Interviewer: A glutamine in a loop of Elongin-B, our target, reaches between the two chains of an antibody Fv. What surrounds it?

The target: NTSQDVFLMIRRHKTTIFTDAKESSTVYELKRIVEGILKRPPEEQRLYKDDQLLEDTKTLGDCGFTSQTARPQAPATVGLALRTA

The starting Fv: VH: EVQLQESGPSLVKPSQTLSLTCSVTGDSITRFEWSWIRKFPGNKLEYMGYILLGGDTYYHPSLKSRISITRDTSKNQYYLQLNSVTTEDTATYYCARGLLDYWGQGTSVTVSS VL: DIVLTQSPATLSVTPGDSVSLSCRASQSVNSLLHWYQQKSHESPRLLIKYASQRVSGIPSRFSGSGSGTDFTLSINSVETEDFGMYFCQQSNTRNPTFGGGTKLEIK

Co-folded model of the target and the binder:
């Protein structure tokens, strides 16, 4: 079947980005979406679920973001930290 | 474009079961969550319940004993069943998608002897 | 249940006025608070999602603010097509709820 959507709140300090992605998308692909919004390349981004650093090659589903829990009415939180170049 | 259309009876007798259908076009019902909302006389809205992508359902606590939301993915339809209706169930019933960004046009249901 | 209290219940204004509609939650709903408009004989229309994000196609005169328990929908320079009911709705719990609504009417 076609991969389902997950709805996310990507948070850094007091900044929140609301976006959606495919459950089958990789963490790296999510970093590319963040790059389009914040203009910071994936290499400068670290994404977290709770306190766990997310690996670029894992899918969002593998990281625990599913269409059942990352819902449009109740998006799941992804932490974001940025490094200096 | 996504479109939702409610259908069902406009008049139901007390103690009977109200059954409504939401027909969805332009989207697959397996890709989103789908809700039933009703508006009472006096412009009050009630979020009745919803069905998630995987088929799990959640219902308003006051309705939990008599409400059922189901779906038929082959027909791209989902359904509301409300048992043991009273005149207090008279309302306009709406189906809606996801973050309630698409709504049906609504169907008026009167519960009366 | 999370109770959403909207005030005022009715707001009478002249086109061109700027207005603010209040929604207060009985406990925190974080930013999972959404605003809908419903005109006579129409279905509700989503205006603002996640407290402050205007939905595509909604005029820029509509804006939302707030987090936690206190939320505001603002309409700059009300137009004649803006009259109708406005509802807030929270989705922070598995039992989403609507506020009682504010009627925006012409003075």
């Amino acid at each position: 079947n076609t991969s389902q959507d997950v709805f996310l709140m990507i948070r850094r300090h007091k900044t929140t980005i609301f976006t959606d992605a495919k459950e089958s998308s990789t963490v790296y692909e999510l970093k590319r979406i963040v790059e389009g919004i914040l203009k910071r390349p994936p290499e400068e981004q670290r994404l977290y679920k709770d306190d766990q650093l997310l690996e670029d090659t894992k899918t969002l589903g593998d990281c625990g973001f599913t269409s059942q829990t990352a819902r449009p009415q109740a998006p799941a939180t992804v932490g974001l930290a940025l490094r200096t170049a | 474009e996504v479109q939702l259309q409610e259908s069902g009876p406009s008049l139901v007798k007390p103690s009977q079961t109200l059954s409504l259908t939401c027909s969805v076009t332009g989207d697959s019902i397996t890709r989103f969550e789908w809700s039933w909302i009703r508006k009472f006389p006096g412009n009050k809205l009630e979020y009745m319940g919803y069905i998630l992508l995987g088929g799990d359902t959640y219902y308003h606590p006051s309705l939990k004993s008599r409400i059922s939301i189901t779906r038929d993915t082959s027909k791209n339809q989902y359904y509301l069943q409300l048992n043991s209706v009273t005149t207090e169930d008279t309302a306009t019933y709406y189906c809606a998608r996801g973050l309630l960004d698409y709504w049906g046009q609504g169907t008026s249901v009167t519960v009366s002897s | 249940d999370i109770v959403l209290t909207q005030s005022p219940a009715t707001l009478s204004v002249t086109p061109g006025d700027s207005v603010s509609l209040s929604c207060r939650a009985s406990q925190s709903v974080n930013s999972l608070l959404h605003w809908y408009q419903q005109k006579s004989h129409e279905s509700p229309r989503l205006l603002i999602k996640y407290a402050s994000q205007r939905v595509s196609g909604i005029p820029s005169r509509f804006s939302g603010s707030g987090s936690g328990t206190d939320f505001t929908l603002s309409i700059n320079s009300v137009e004649t097509e803006d009259f109708g009911m406005y509802f807030c709705q929270q989705s922070n719990t598995r039992n989403p709820t609507f506020g009682g609504g504010t009627k925006l009417e012409i003075k």

Designer: That is Q73, hydrogen-bonded to both the heavy chain (HC) and the light chain (LC). Nearby, HC E33 forms a salt bridge with R71, and LC Y50 rests against F18 and P75. Residues without a chain label are the target's, and numbering is sequential along each chain. Every structure and outcome here comes from comparing computed models, not from measurement.

Interviewer: With LC Q53→M/LC N92→A, would you call the result a stronger or weaker binder?

Designer: Weaker, by prediction, so the start remains the running best. LC M53 lies against F18 as the glutamine does, and LC position 92 makes no lasting contact either way. The heavy chain even gains packing on R71 and S67, so the contacts don't explain the loss.

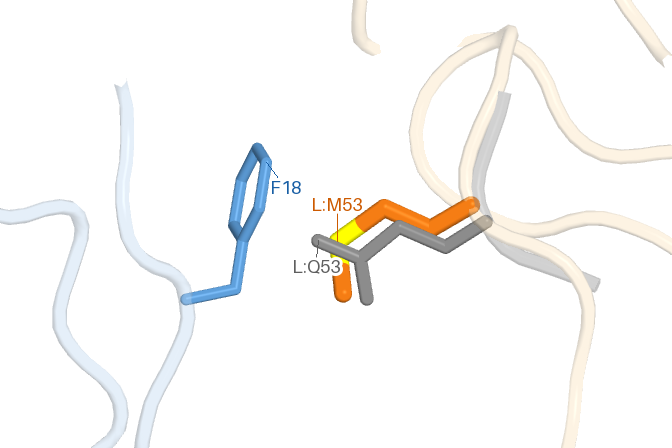
LC Q53→M beside F18, with the old side chain gray, the new one orange and the target blue. In every panel, a dashed line is a polar contact in that particular model; some don't hold up in repeat predictions, and the text doesn't count them.

Interviewer: Which better describes HC L53→K/HC G54→T/LC S91→G: stronger than the running best, or weaker?

Designer: A weaker binder in the model, and it is dropped. Beforehand, HC L53 leans on Q4, HC G54 grazes Q68, and LC S91 hydrogen-bonds to the Q73 backbone. The mutant cannot be placed reliably, and no single mutation can be blamed.

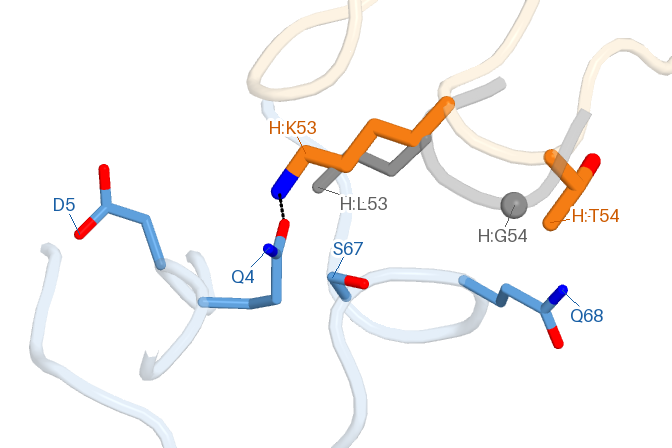
HC L53→K/HC G54→T near Q4, D5, S67 and Q68.

Interviewer: Describe the binding consequence of HC T30→S/HC L53→T.

Designer: Improvement, by prediction, making this the running best. HC position 30 keeps its backbone hydrogen bond to Q4. In CDR-H2, HC T53 trades leucine's contact with Q4 for packing and a hydrogen bond at S67, suggesting that a small hydroxyl side chain suits this polar loop. LC S91 also gains a bond to Q73.

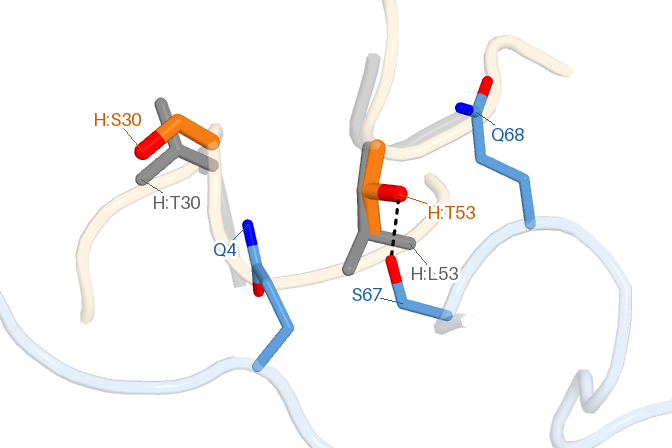
HC T30→S/HC L53→T with Q4, S67 and Q68.

Interviewer: Would HC L99→G/LC N92→A give a stronger or weaker binder?

Designer: Stronger, the model says, and both carry forward. In CDR-H3, leucine's packing on P72 gives way to a backbone hydrogen bond from HC G99 to Q73. Q73 loses bonds to HC G98 and LC S91, but gains one to LC Y36 and settles against LC H34, while HC Y50 meets R71. Removing bulk probably lets Q73 sit better between the chains. LC A92 still has no lasting contact.

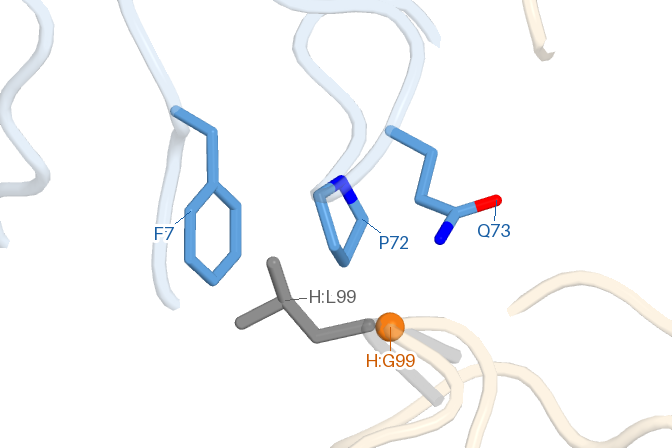
HC L99→G with F7, P72 and Q73.

Interviewer: Is HC R31→Y/HC Y50→F better described as stronger or weaker than the running best?

Designer: Neither; it is predicted to bind about equivalently, and the running best stays. In CDR-H1, HC Y31 exchanges arginine's salt bridge with D5, and its proximity to the like-charged K22, for a hydrogen bond to T2 and packing on T2 and Q4. Those effects may cancel. HC F50 keeps a ring against R71.

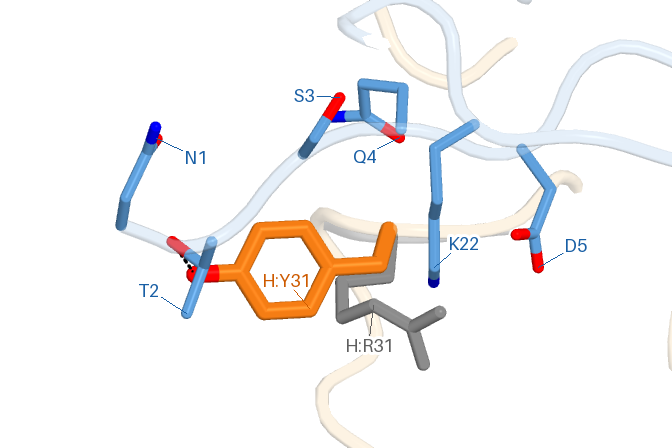
HC R31→Y with T2, Q4, D5 and K22.

Interviewer: What follows from HC Y50→Q/HC D56→Q?

Designer: Decline, as computed, so neither is kept. HC Q50 hydrogen-bonds to R71 instead of packing against it, and HC position 56 only brushes Q68 either way. HC T53 loses its packing on S67, and HC G54 its backbone bond to Q68. A ring may support arginine better than a flexible amide does.

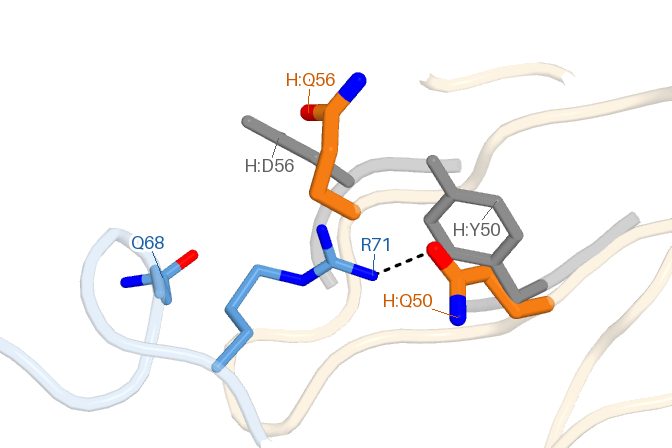
HC Y50→Q/HC D56→Q beside Q68 and R71.

Interviewer: Would you call HC R31→Q/LC H34→L/LC Q89→L stronger or weaker?

Designer: Far weaker in prediction, with no trustworthy placement. In the running best, HC R31 pairs with D5, LC H34 presses against Q73, and LC Q89 hydrogen-bonds to it. Leucine side chains offer an amide no polar partner, which may matter, though the salt bridge is removed too.

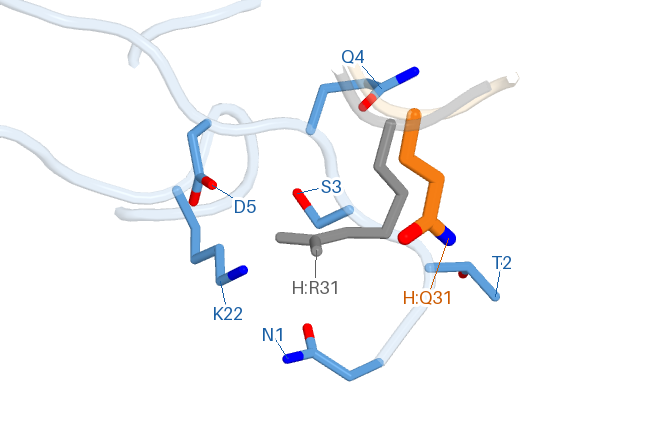
HC R31→Q overlaid on the earlier pose, near Q4, D5 and K22.

Interviewer: Which fits HC T53→L/HC G99→L: a stronger binder or a weaker one?

Designer: A much weaker one, as modelled. With both leucines back, HC position 53 loses its hold on S67, and the backbone bond to Q73 shifts from HC position 99 to HC G98. HC L99 does touch P72 and Q73, but HC E33 and HC Y50 stop packing on R71, and HC S30 releases Q4. The added bulk seems to unsettle the wider interface.

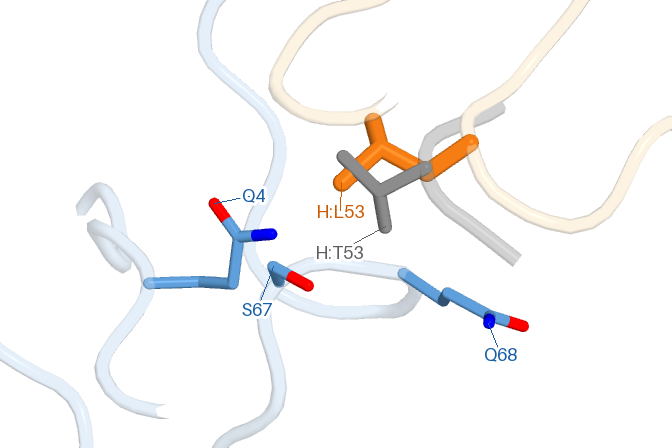
HC T53→L with Q4, S67 and Q68.

Interviewer: Give me a verdict on HC S30→T/HC G54→N/LC S91→G.

Designer: Improvement, by prediction, and this becomes the running best. HC T30 retains the backbone bond to Q4. HC N54 lies against Q68, replacing glycine's backbone bond, while HC L52 gains packing there and HC T53 a hydrogen bond. LC G91 gives up serine's grip on Q73, and LC L32 reaches F18. The credit can't be divided, but LC S91→G also appears in an earlier losing mutant, so the residues around it probably matter.

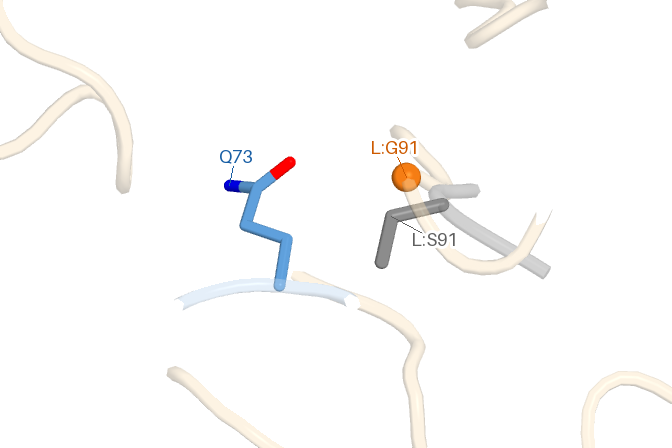
LC S91→G beside Q73.

Interviewer: If HC E33→D/LC G91→P were made, would you call the result a stronger or weaker binder?

Designer: Far weaker by prediction, with no dependable pose. In the running best, HC E33 pairs with R71 and packs against R71 and P72. Aspartate keeps the charge but may be too short to do the same. Proline could also distort CDR-L3, where LC G91 skims R71, Q73 and A74.

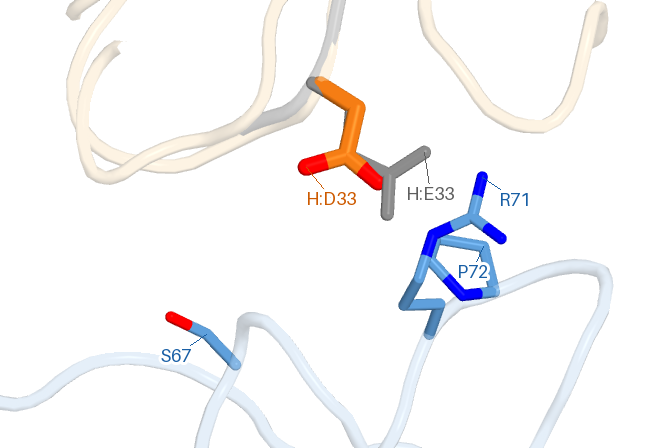
HC E33→D overlaid on the earlier pose, near S67, R71 and P72.

Interviewer: Which better describes HC N54→D/LC Y50→F: stronger than the running best, or weaker?

Designer: Far weaker, the model predicts, leaving the running best unchanged. HC D54 swaps packing on Q68 for a hydrogen bond. In CDR-L2, LC F50 touches F18, Q73 and P75 but lacks the hydroxyl that bonds to the P72 backbone. LC L32 also loses F18 and P75, and HC L52 loses R71. Either the missing hydroxyl or the new charge could be responsible.

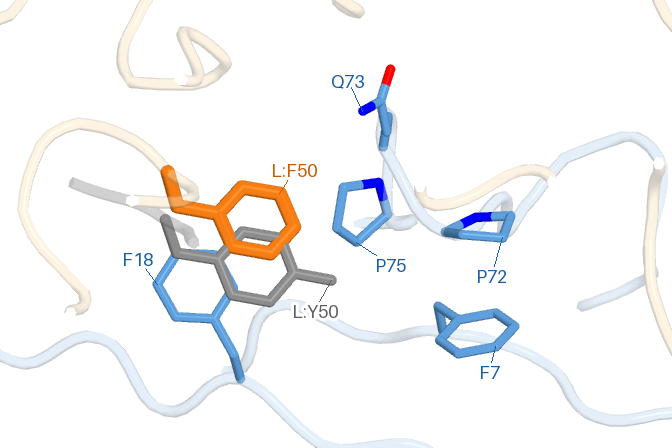
LC Y50→F with F18, P72, Q73 and P75.

Interviewer: Sum up HC E33→Y/HC Y50→H/LC Q90→E.

Designer: Decline, a steep one in the model, without a reliable pose. R71 loses its acidic partner and the tyrosine it rests on. LC Q90 hardly meets Q73, but a charge there may be costly too.

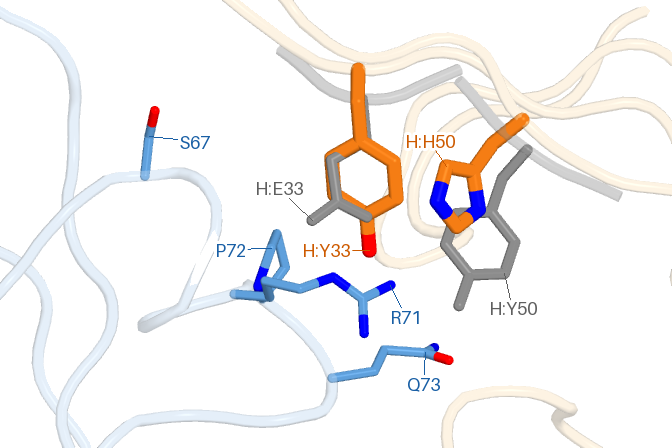
HC E33→Y/HC Y50→H overlaid on the earlier pose, near R71, P72 and Q73.

Interviewer: Would HC N54→H/HC L100→N/LC Y50→V be stronger or weaker?

Designer: Far weaker, as computed, and its placement is uncertain. Beforehand, HC N54 touches Q68 and HC L100 grazes Q73. Valine at LC position 50 has neither a ring for F18 nor a hydroxyl for P72, a plausible contributor.

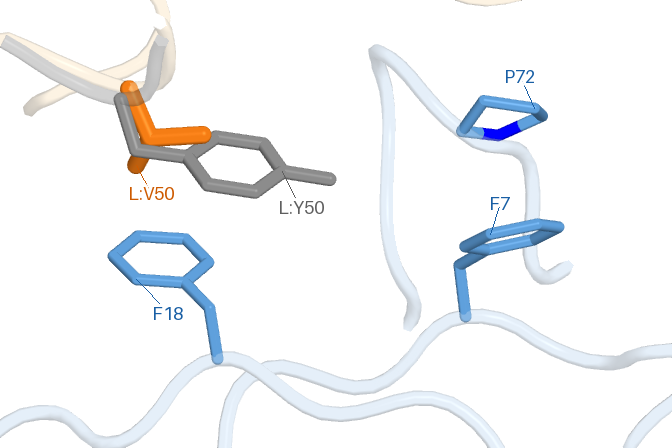
LC Y50→V overlaid on the earlier pose, near F7, F18 and P72.

Interviewer: Which describes HC T53→I/HC G98→V/HC G99→L: stronger than the running best, or weaker?

Designer: A much weaker binder by prediction, with no settled pose. Isoleucine lacks the hydroxyl of HC T53, which bonds to S67 and Q68. Replacing the CDR-H3 glycines, one skimming P72 and the other bonded to Q73, probably crowds that loop.

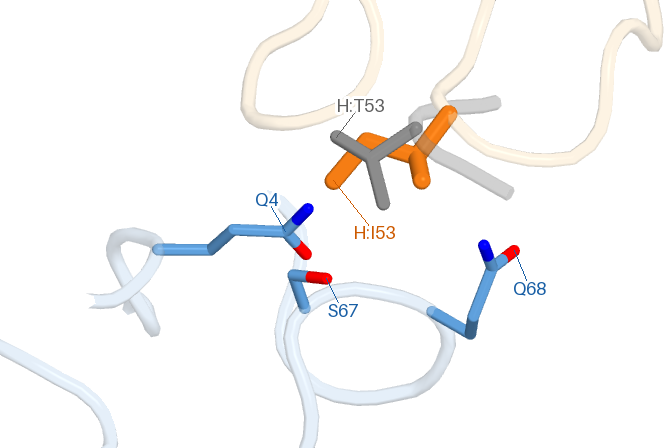
HC T53→I with Q4, S67 and Q68.

Interviewer: A verdict on HC L52→K/HC G98→R/LC Y50→L?

Designer: Decline, predicted to be large, and the Fv docks differently. HC position 52 leaves Q68 and R71 for a salt bridge with D20. HC R98 spreads over F7, F18 and P72, while LC position 50 abandons F18 and P72 for A74. The new contacts apparently don't repay those lost.

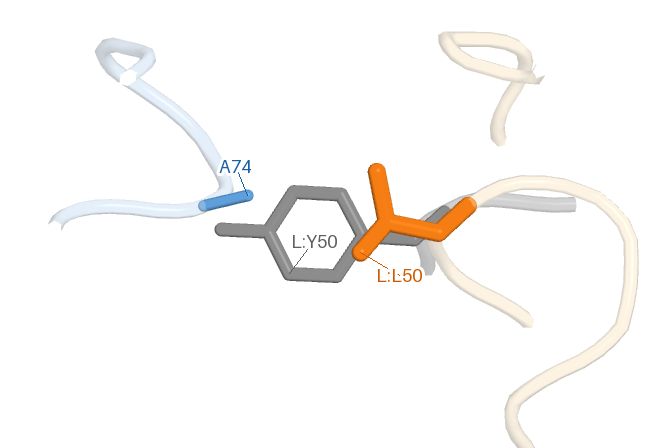
LC Y50→L near A74, with the old binder overlaid on the new pose.

Interviewer: Would you call LC Q53→V/LC G91→L stronger or weaker?

Designer: Far weaker in the model, with no credible placement. LC Q53 only brushes F18, and LC G91 the loop around Q73, so lost contacts explain little. Leucine may simply not fit beside that loop.

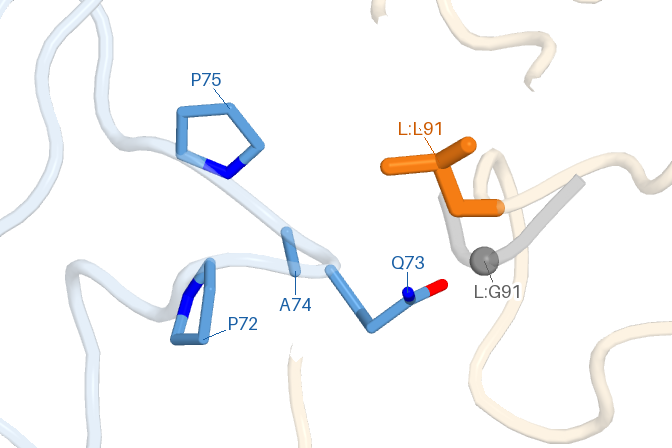
LC G91→L with P72, Q73, A74 and P75.

Interviewer: Which design is best overall?

Designer: The one carrying HC L53→T/HC G54→N/HC L99→G/LC S91→G/LC N92→A, with HC position 30 back at threonine. It is predicted to bind far better than the start, with a confidently modelled interface.

Its sequence: VH: EVQLQESGPSLVKPSQTLSLTCSVTGDSITRFEWSWIRKFPGNKLEYMGYILTNGDTYYHPSLKSRISITRDTSKNQYYLQLNSVTTEDTATYYCARGGLDYWGQGTSVTVSS VL: DIVLTQSPATLSVTPGDSVSLSCRASQSVNSLLHWYQQKSHESPRLLIKYASQRVSGIPSRFSGSGSGTDFTLSINSVETEDFGMYFCQQGATRNPTFGGGTKLEIK

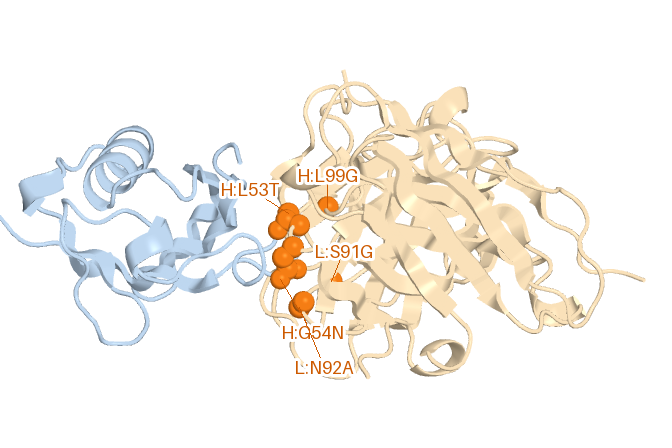
The final complex, with the target pale blue, the binder pale orange and side chains differing from the start as orange spheres.

Interviewer: What does this target want from a binder?

Designer: The predictions favor a roomy, polar pocket for Q73, lined by LC H34, LC Y36, LC Q89 and the backbone of HC G99. They favor glutamate at HC position 33 and an aromatic ring at HC position 50 for R71, and tyrosine at LC position 50 for F18 and the P72 backbone, supported by LC L32. Small polar residues, HC T53 and HC N54, suit S67 and Q68. Because mutations come in groups, these lessons are inferences, but the models argue against bulk at HC positions 98 and 99 or LC position 91, hydrophobic residues at HC position 53, and stripping polar partners from R71, P72 or the Q73 side chain.